# Designing a minibinder against a Pseudoalteromonas phenolica transcriptional antiterminator

The site on this transcriptional antiterminator from Pseudoalteromonas phenolica mixes exposed hydrocarbon with charge. A helical face places isoleucines beside acidic side chains, and the neighbouring strands add more acids and a leucine. A binder has to cover the nonpolar patches while finding partners for the polar groups from which it displaces water. All structures and binding effects described here come from computer prediction, and none from experiment.

Target sequence: MSKQLDCNVHDYFEIICIRKSWVTVTTKAGENFSGEAHDIALNSAKQELLMLKNTTAEIGILLTEVARLHAHDNAIAQHNFLINIT

Starting binder, an 85-residue minibinder: SSELNYALGRLLLYVMRRMGALSKELEELARRLRQGRVEISEDNVRAFLSLFREARKIAPPEDYPFVRRVKRRFREEYSRYERLQ

Predicted complex (target, then binder):
Amino acid sequence: MSKQLDCNVHDYFEIICIRKSWVTVTTKAGENFSGEAHDIALNSAKQELLMLKNTTAEIGILLTEVARLHAHDNAIAQHNFLINIT
Amino acid sequence: SSELNYALGRLLLYVMRRMGALSKELEELARRLRQGRVEISEDNVRAFLSLFREARKIAPPEDYPFVRRVKRRFREEYSRYERLQ
Repeated sequence: MSKQLDCNVHDYFEIICIRKSWVTVTTKAGENFSGEAHDIALNSAKQELLMLKNTTAEIGILLTEVARLHAHDNAIAQHNFLINIT
Repeated sequence: SSELNYALGRLLLYVMRRMGALSKELEELARRLRQGRVEISEDNVRAFLSLFREARKIAPPEDYPFVRRVKRRFREEYSRYERLQ
């Protein structure tokens, strides 16, 4: 796991939304979702969702379901990283 | 911007009132806000992340919209900063 920022796990979710980073999220179930991170939203049950958008859709992924967060192919090299959450 | 400084100041006050104290990082951010010396940069992003982290730890769900609105304002200003680089 790359440690390019001195942050806790939630900080990584915050920073990708600040930077609007391109990310691929792998869920605990093994599903992959890719897109530009742009928000941490709440569903009706007050659970936090990472909001990704790409050319075809906007999707929300529960933060608690994320096993791996991979920021990649972003123009600024320091914005790219890989962390395993579980 | 003065609007972001106001929003950050309100969030800092919120955190201080609920915890009774601020960490060293947040005390420095508060000092810079009072002096009007808050600027957005990669060097400063850690202090803002610390504020958001502390607010998240203490805020009950009913306060999440307030915290989220401050975070959205910050993201808007950060995007403007990045475009100027």

In the starting model, the binder uses its third and fourth helices. Its V45, L49, F74 and Y78 cover the target's I15 and I18, while its R53, R56, R68, K71 and R75 pair with acidic groups. Each trial modifies the reference, meaning the best design so far, and is compared with it. All changes are in the binder.

## 1. R46L/L49V/F74Y/Y78L

For R46L/L49V/F74Y/Y78L, predicted binding falls far below that of the reference. Binder L49 normally rests against target E14 and I15, F74 and Y78 share target I18, and R46 has no stable partner. The variant cannot be placed reliably on the target. Smaller side chains at 49 and 78 may leave the isoleucines poorly covered, but the effects of the four changes cannot be separated.

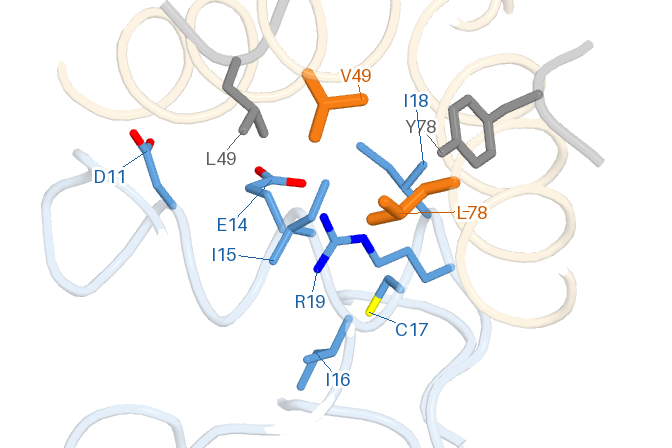
L49V and Y78L, laid onto the reference pose near target E14, I15 and I18, with old side chains in gray, new ones in orange and target residues in blue. Each close-up shows one of several predicted models, with close polar atoms joined by dashes; only those that persist from model to model count as bonds in the text.

## 2. R53G/R56K/R68K/R75N

With R53G/R56K/R68K/R75N in place, the binder is predicted to hold the target much more loosely. In the reference, these arginines form salt bridges: R53 with target D11, R56 with E48, R68 with D39, and R75 with E14 and D39. Lysine keeps the charge but offers fewer hydrogen-bonding options, while glycine and asparagine give up both charge and reach. No dependable pose emerges, plausibly because so much of the polar network is disturbed together.

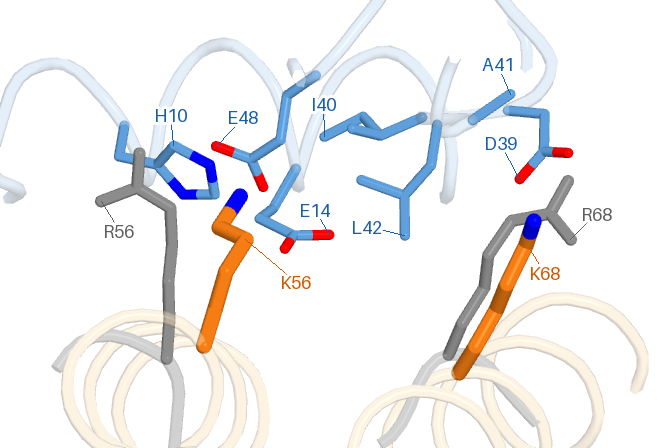
R56K and R68K, laid onto the reference pose near target H10, D39, I40 and E48.

## 3. E42A

E42A probably binds far more weakly than the reference. Binder E42 sits in a loop, where it forms a salt bridge with target R19 and a hydrogen bond with H79. Alanine can do neither, and the modelled placement becomes uncertain. This suggests that the starting pose relies on an acid at the basic edge of the site.

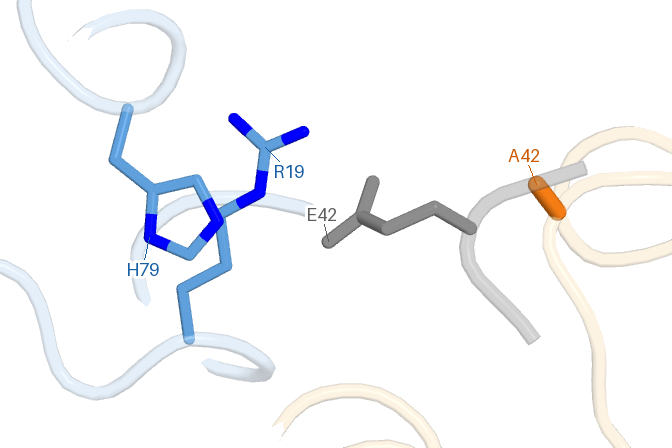
E42A beside target R19 and H79.

## 4. R46I

R46I is predicted to be strongly destabilizing for binding. Binder R46, on helix 3, makes no lasting contact with the target, yet the isoleucine variant has no convincing pose. The contacts do not explain this. Lost positive charge near an acidic surface could contribute, as could the poorer fit of a beta-branched residue in a helix.

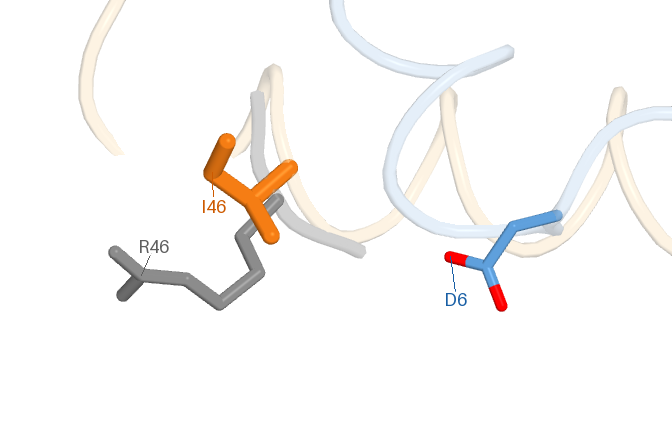
R46I near target D6.

## 5. Y64E

The predicted result for Y64E is a large loss relative to the reference. Binder Y64, on helix 4, lies against L42 on a target strand. Glutamate replaces that aromatic surface with a charged group poorly suited to a leucine, and the complex is no longer well defined. The lost packing and the added negative charge may both matter in this pose.

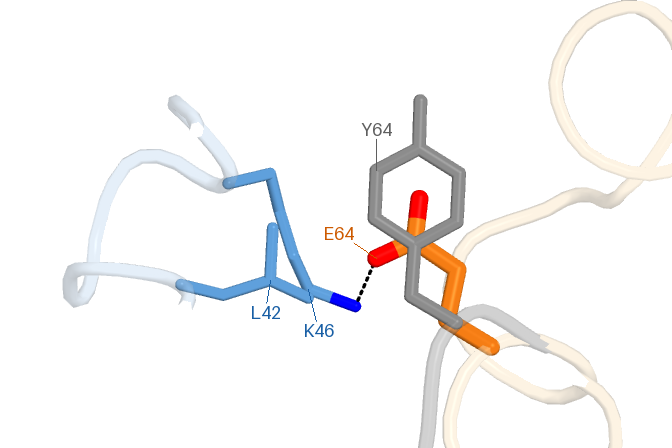
Y64E beside target L42 and K46.

## 6. F52N/F74H/R75Y/Y78F

Once it carries F52N/F74H/R75Y/Y78F, the binder is expected to bind much less tightly. Binder F74, R75 and Y78 all meet target I18, and R75 also bridges to E14 and D39. The changes make position 74 more polar and strip the charge from 75. F52 has no consistent target contact, though it may support the binder's own fold. Without a reliable pose, no single cause stands out.

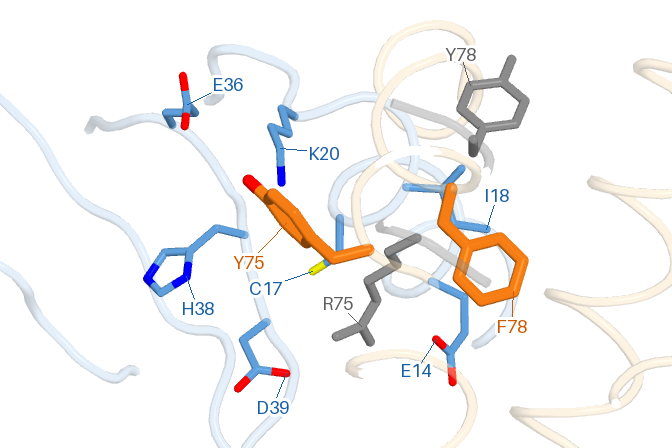
R75Y and Y78F, laid onto the reference pose near target E14, C17, I18 and D39.

## 7. R75Y

R75Y alone is predicted to bind more loosely than the reference. The arginine does two jobs, packing against target C17 and I18 while its charged tip pairs with E14 and D39. Tyrosine could supply packing but no salt bridge, and the variant finds no clear placement. The loss is smaller than in trial 6, so the other changes there probably add to the damage.

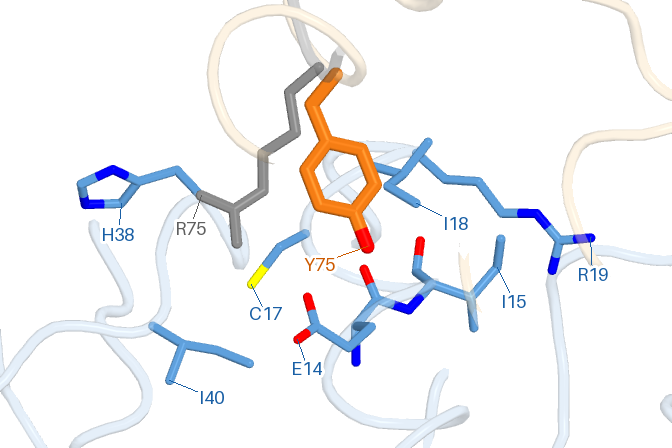
R75Y, laid onto the reference pose near target E14, C17 and I18.

## 8. R53A/Y64F/R68P/K71Y

The computed effect of R53A/Y64F/R68P/K71Y is a severe weakening of binding. Binder R53, R68 and K71 give up the charges that pair with target D11, D39 and E14, respectively. Y64F keeps a ring that could still meet target L42, but proline at 68 removes a backbone hydrogen-bond donor from helix 4. Lost charge, helix distortion or both could explain why the pose is unresolved.

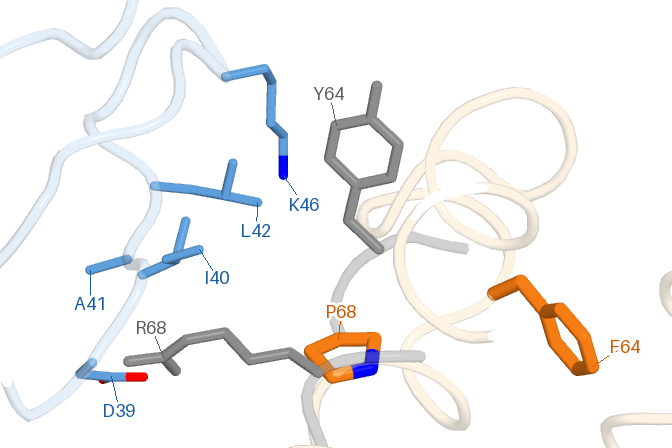
Y64F and R68P, laid onto the reference pose near target D39, I40 and L42.

## 9. R53A/R72A

For R53A/R72A, the prediction is a loss of binding relative to the reference. Binder R53 packs against target N8 and pairs with D11, whereas R72 only grazes D39. The variant has no trustworthy pose. The missing D11 salt bridge is a natural suspect, but the two changes are not separated here.

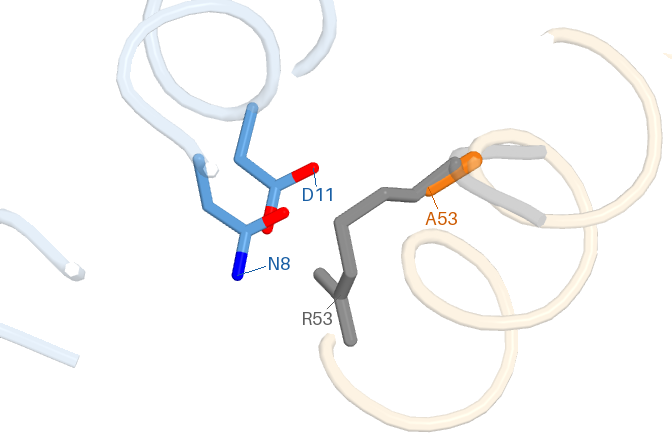
R53A beside target N8 and D11.

## 10. R72N

R72N leaves the binder with a much weaker predicted hold on the target and no settled pose. The marginal contact between binder R72 and target D39 hardly accounts for this. Nor is lost charge a full explanation, since trial 9 removes the same charge and another at smaller cost. Asparagine's lower helix propensity compared with alanine may play a part.

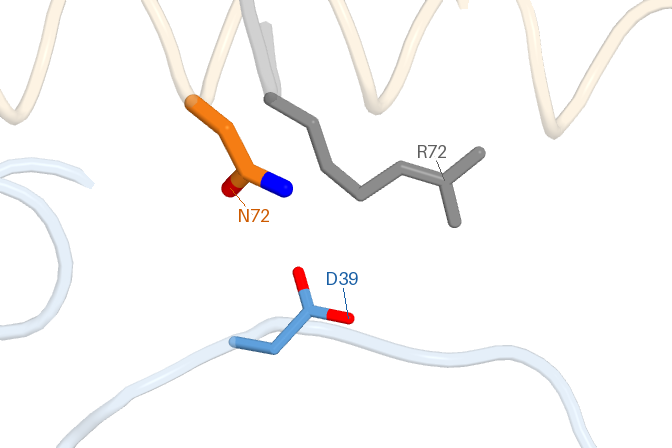
R72N near target D39.

## 11. E25V/R46H/K57Q/K71R

E25V/R46H/K57Q/K71R is predicted to bind more tightly and becomes the reference. Binder positions 46 and 57, previously without stable partners, now join the interface. H46 packs against target N8 and D11 and hydrogen-bonds to D11, while Q57 makes a backbone hydrogen bond with target K46. R71 keeps the lysine's salt bridge to target E14 and adds D39, as suits arginine's broad, forked tip. Position 25 stays out of contact.

The pose also shifts. Binder R53 leaves target D11 for H10 and E48, and R56 gains a salt bridge to E14. Binder V45 loses target I15, and E42 loses R19, so the salt bridge implicated in trial 3 appears dispensable in this arrangement. The gain belongs to the four changes as a group.

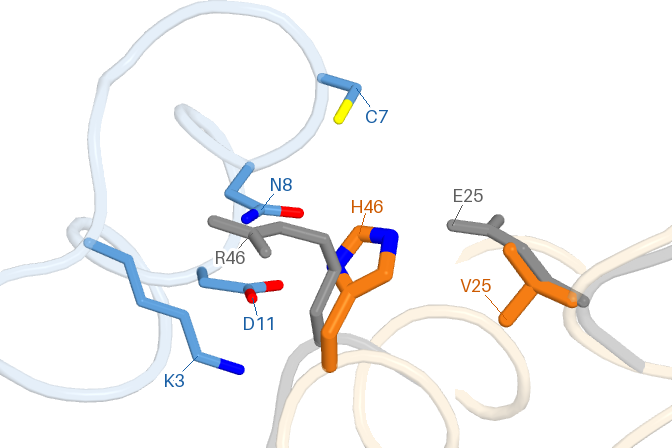
R46H and E25V, with the old binder laid onto the new pose and target C7, N8 and D11 among the residues drawn.

## 12. R68E

R68E is predicted to stabilize binding and is carried forward. In the shifted pose, binder R68 no longer holds target D39 or I40, and the glutamate has no steady partner either. The differences lie elsewhere: binder R56 gains backbone-mediated hydrogen bonds with target I40 and K46, R53 returns from E48 to D11, and H46 lets go of N8.

The benefit therefore looks indirect. An acid on the same helix face as binder R71 and R72 might steady helix 4, though the contacts do not establish this.

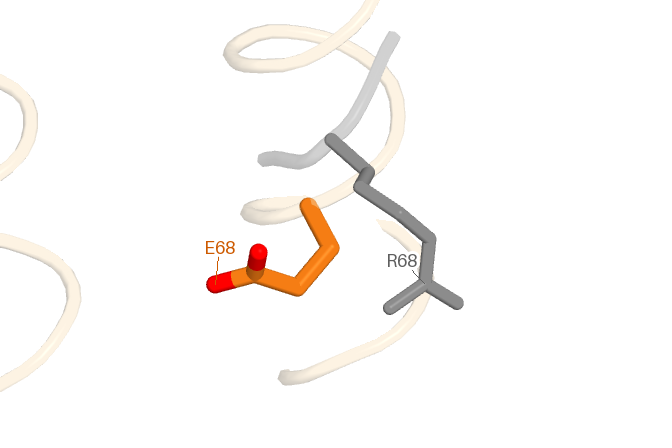
R68E, with no target residue close enough to be drawn.

## 13. R34K/L49F

R34K/L49F gives a large gain in predicted binding and becomes the reference. Binder L49 already touches target D11, E14 and I15, and phenylalanine keeps those contacts while extending to I18. Its broad ring appears well suited to covering both isoleucines along with the nonpolar stems of the acids.

Nearby, binder H46 picks up target C7, and R53 moves from D11 back to E48, which R56 releases. Position 34, on helix 2, has no stable target contact before or after. L49F is thus the likelier source of the gain, although it is not tested alone.

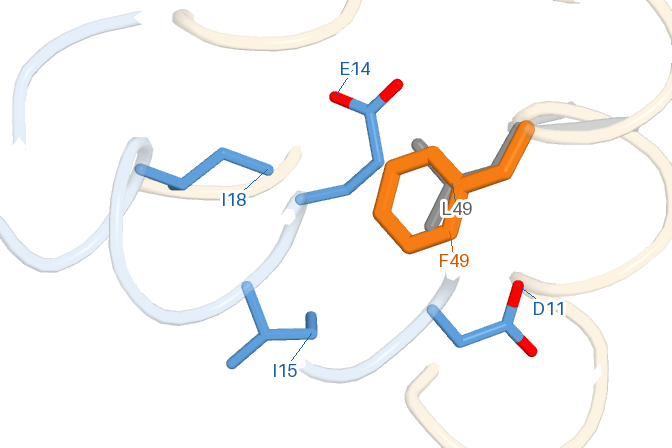
L49F beside target D11, E14, I15 and I18.

## 14. N5R/M19A/A21S/I58V

With N5R/M19A/A21S/I58V, the binder is expected to bind about as before, and the reference stays unchanged. Binder positions 5 and 19 on helix 1, and 21 in the following loop, make no sustained contact with the target. Position 58 only brushes target K46, whether it holds isoleucine or valine. The neutral result fits changes that leave the main contact surface alone.

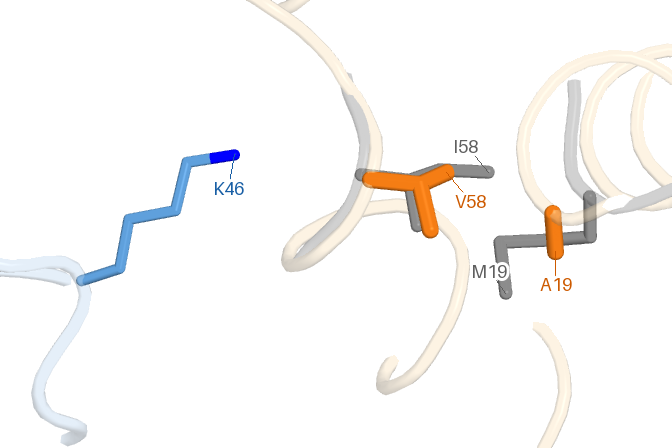
I58V and M19A, with target K46 drawn.

## 15. F49G/R56S/I58R/A59Y

F49G/R56S/I58R/A59Y is probably a far weaker binder than the reference, and its placement is unreliable. Glycine removes the ring covering target I15 and I18. Serine is too short to reproduce the packing of binder R56 on target L42 or its reach to the I40 backbone. The bulkier residues at 58 and 59 may also disturb the backbone hydrogen bond between binder A59 and target K46. Any of these could contribute.

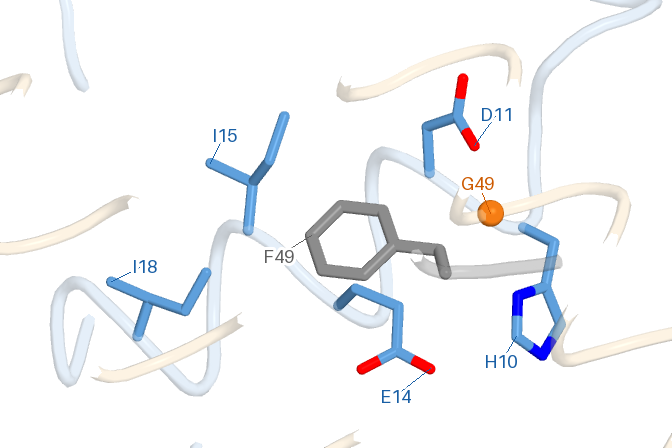
F49G beside target D11, E14, I15 and I18.

## 16. S79R/E82Q

S79R/E82Q is predicted to destabilize binding sharply. Binder S79 scarcely reaches target I18, and arginine packs against it more fully. However, binder E82 both packs and forms a salt bridge with target R19, and glutamine retains neither contact. Together the changes remove a negative charge and add a positive one near a target arginine, which probably outweighs the extra packing.

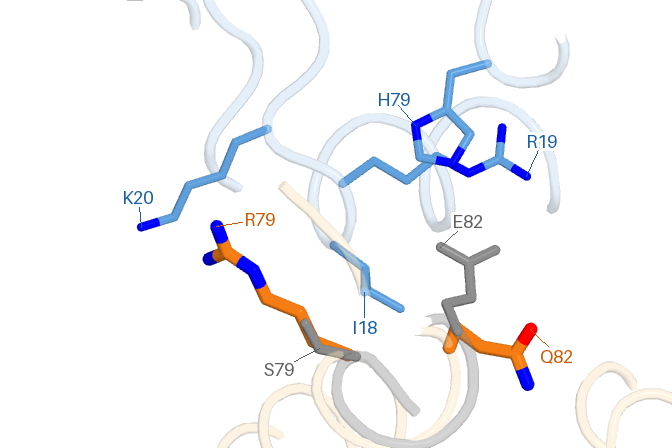
S79R and E82Q near target I18, R19 and K20.

## 17. H46Y/Q57V/R71W/S79T

The computed result for H46Y/Q57V/R71W/S79T is a large loss relative to the reference, with no dependable pose. Tyrosine may be too long for the place binder H46 occupies against target C7 and D11. Valine lacks the amide with which Q57 can hydrogen-bond to the target K46 backbone, and tryptophan cannot replace the salt bridges from R71 to target E14 and D39. S79T alters only a glancing contact with target I18. The individual costs remain unknown.

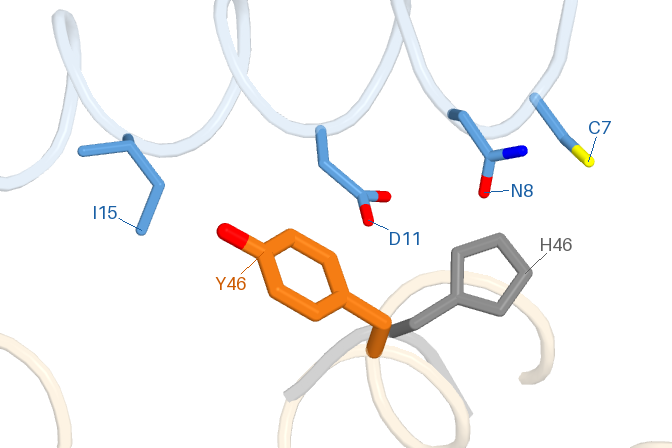
H46Y, laid onto the reference pose near target C7, N8 and D11.

## 18. F49R

With F49R, the binder is predicted to bind much more loosely. Arginine still packs against target D11 and E14 and adds a salt bridge to D11, but it loses I15 and I18. Binder R75 also loses its packing on I18, and R53 its packing on E48. New hydrogen bonds, from binder Y64 to target K46 and from R71 to the I40 backbone, do not compensate. This single change suggests that covering the isoleucines matters more at position 49 than pairing with the adjacent acids.

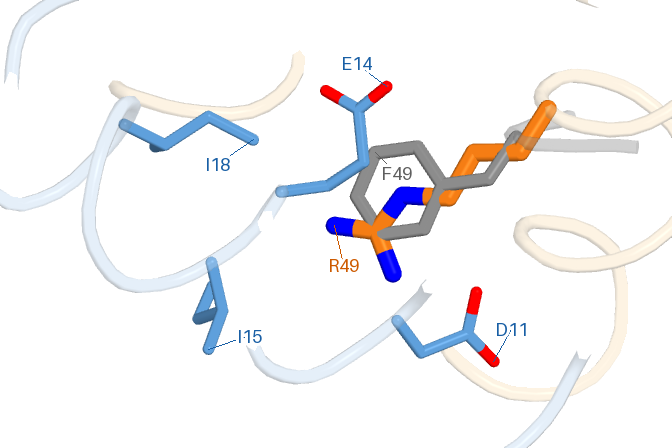
F49R beside target D11, E14, I15 and I18.

## The final design

The best design comes from trial 13 and carries E25V/R34K/R46H/L49F/K57Q/R68E/K71R. Its interface is modelled with confidence, and its predicted binding is far better than that of the starting binder.

Final sequence: SSELNYALGRLLLYVMRRMGALSKVLEELARRLKQGRVEISEDNVHAFFSLFREARQIAPPEDYPFVERVRRRFREEYSRYERLQ

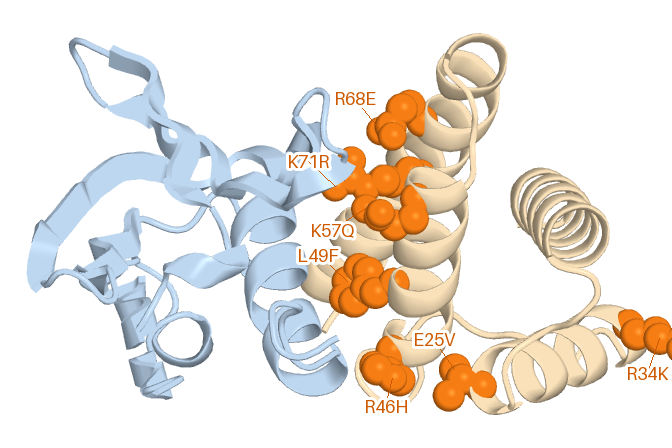
The final complex, with the target in pale blue, the binder in pale orange and side chains that differ from the start as orange spheres.

## What this target wants from a binder

The predictions favor nonpolar cover over target I15 and I18, supplied by a large hydrophobic side chain at binder position 49, preferably phenylalanine, with Y78 also on I18. Around this patch they favor long, basic side chains: binder R71 for target E14 and D39, R75 for D39 and I18, and R53 for E48 and H10.

At the edges, the favored design places a compact hydrogen-bonding residue, H46, against target C7 and D11, and an acid, E82, against target R19. Binder R56, Q57 and A59 secure the strand side through hydrogen bonds involving backbone groups, at target I40 and K46. Several of these preferences rest on grouped changes and are less certain than the role of position 49.

The predictions argue against putting charge on the isoleucine patch, replacing the acid-pairing arginines with aromatic residues, or making the end of helix 4 more positive near target R19. They do not favor positive charge everywhere, since position 68 does better as glutamate once the pose shifts. Positions with little or no contact, such as 46 and 72 in the starting design, can still affect predicted binding, so each change needs judging against the current pose.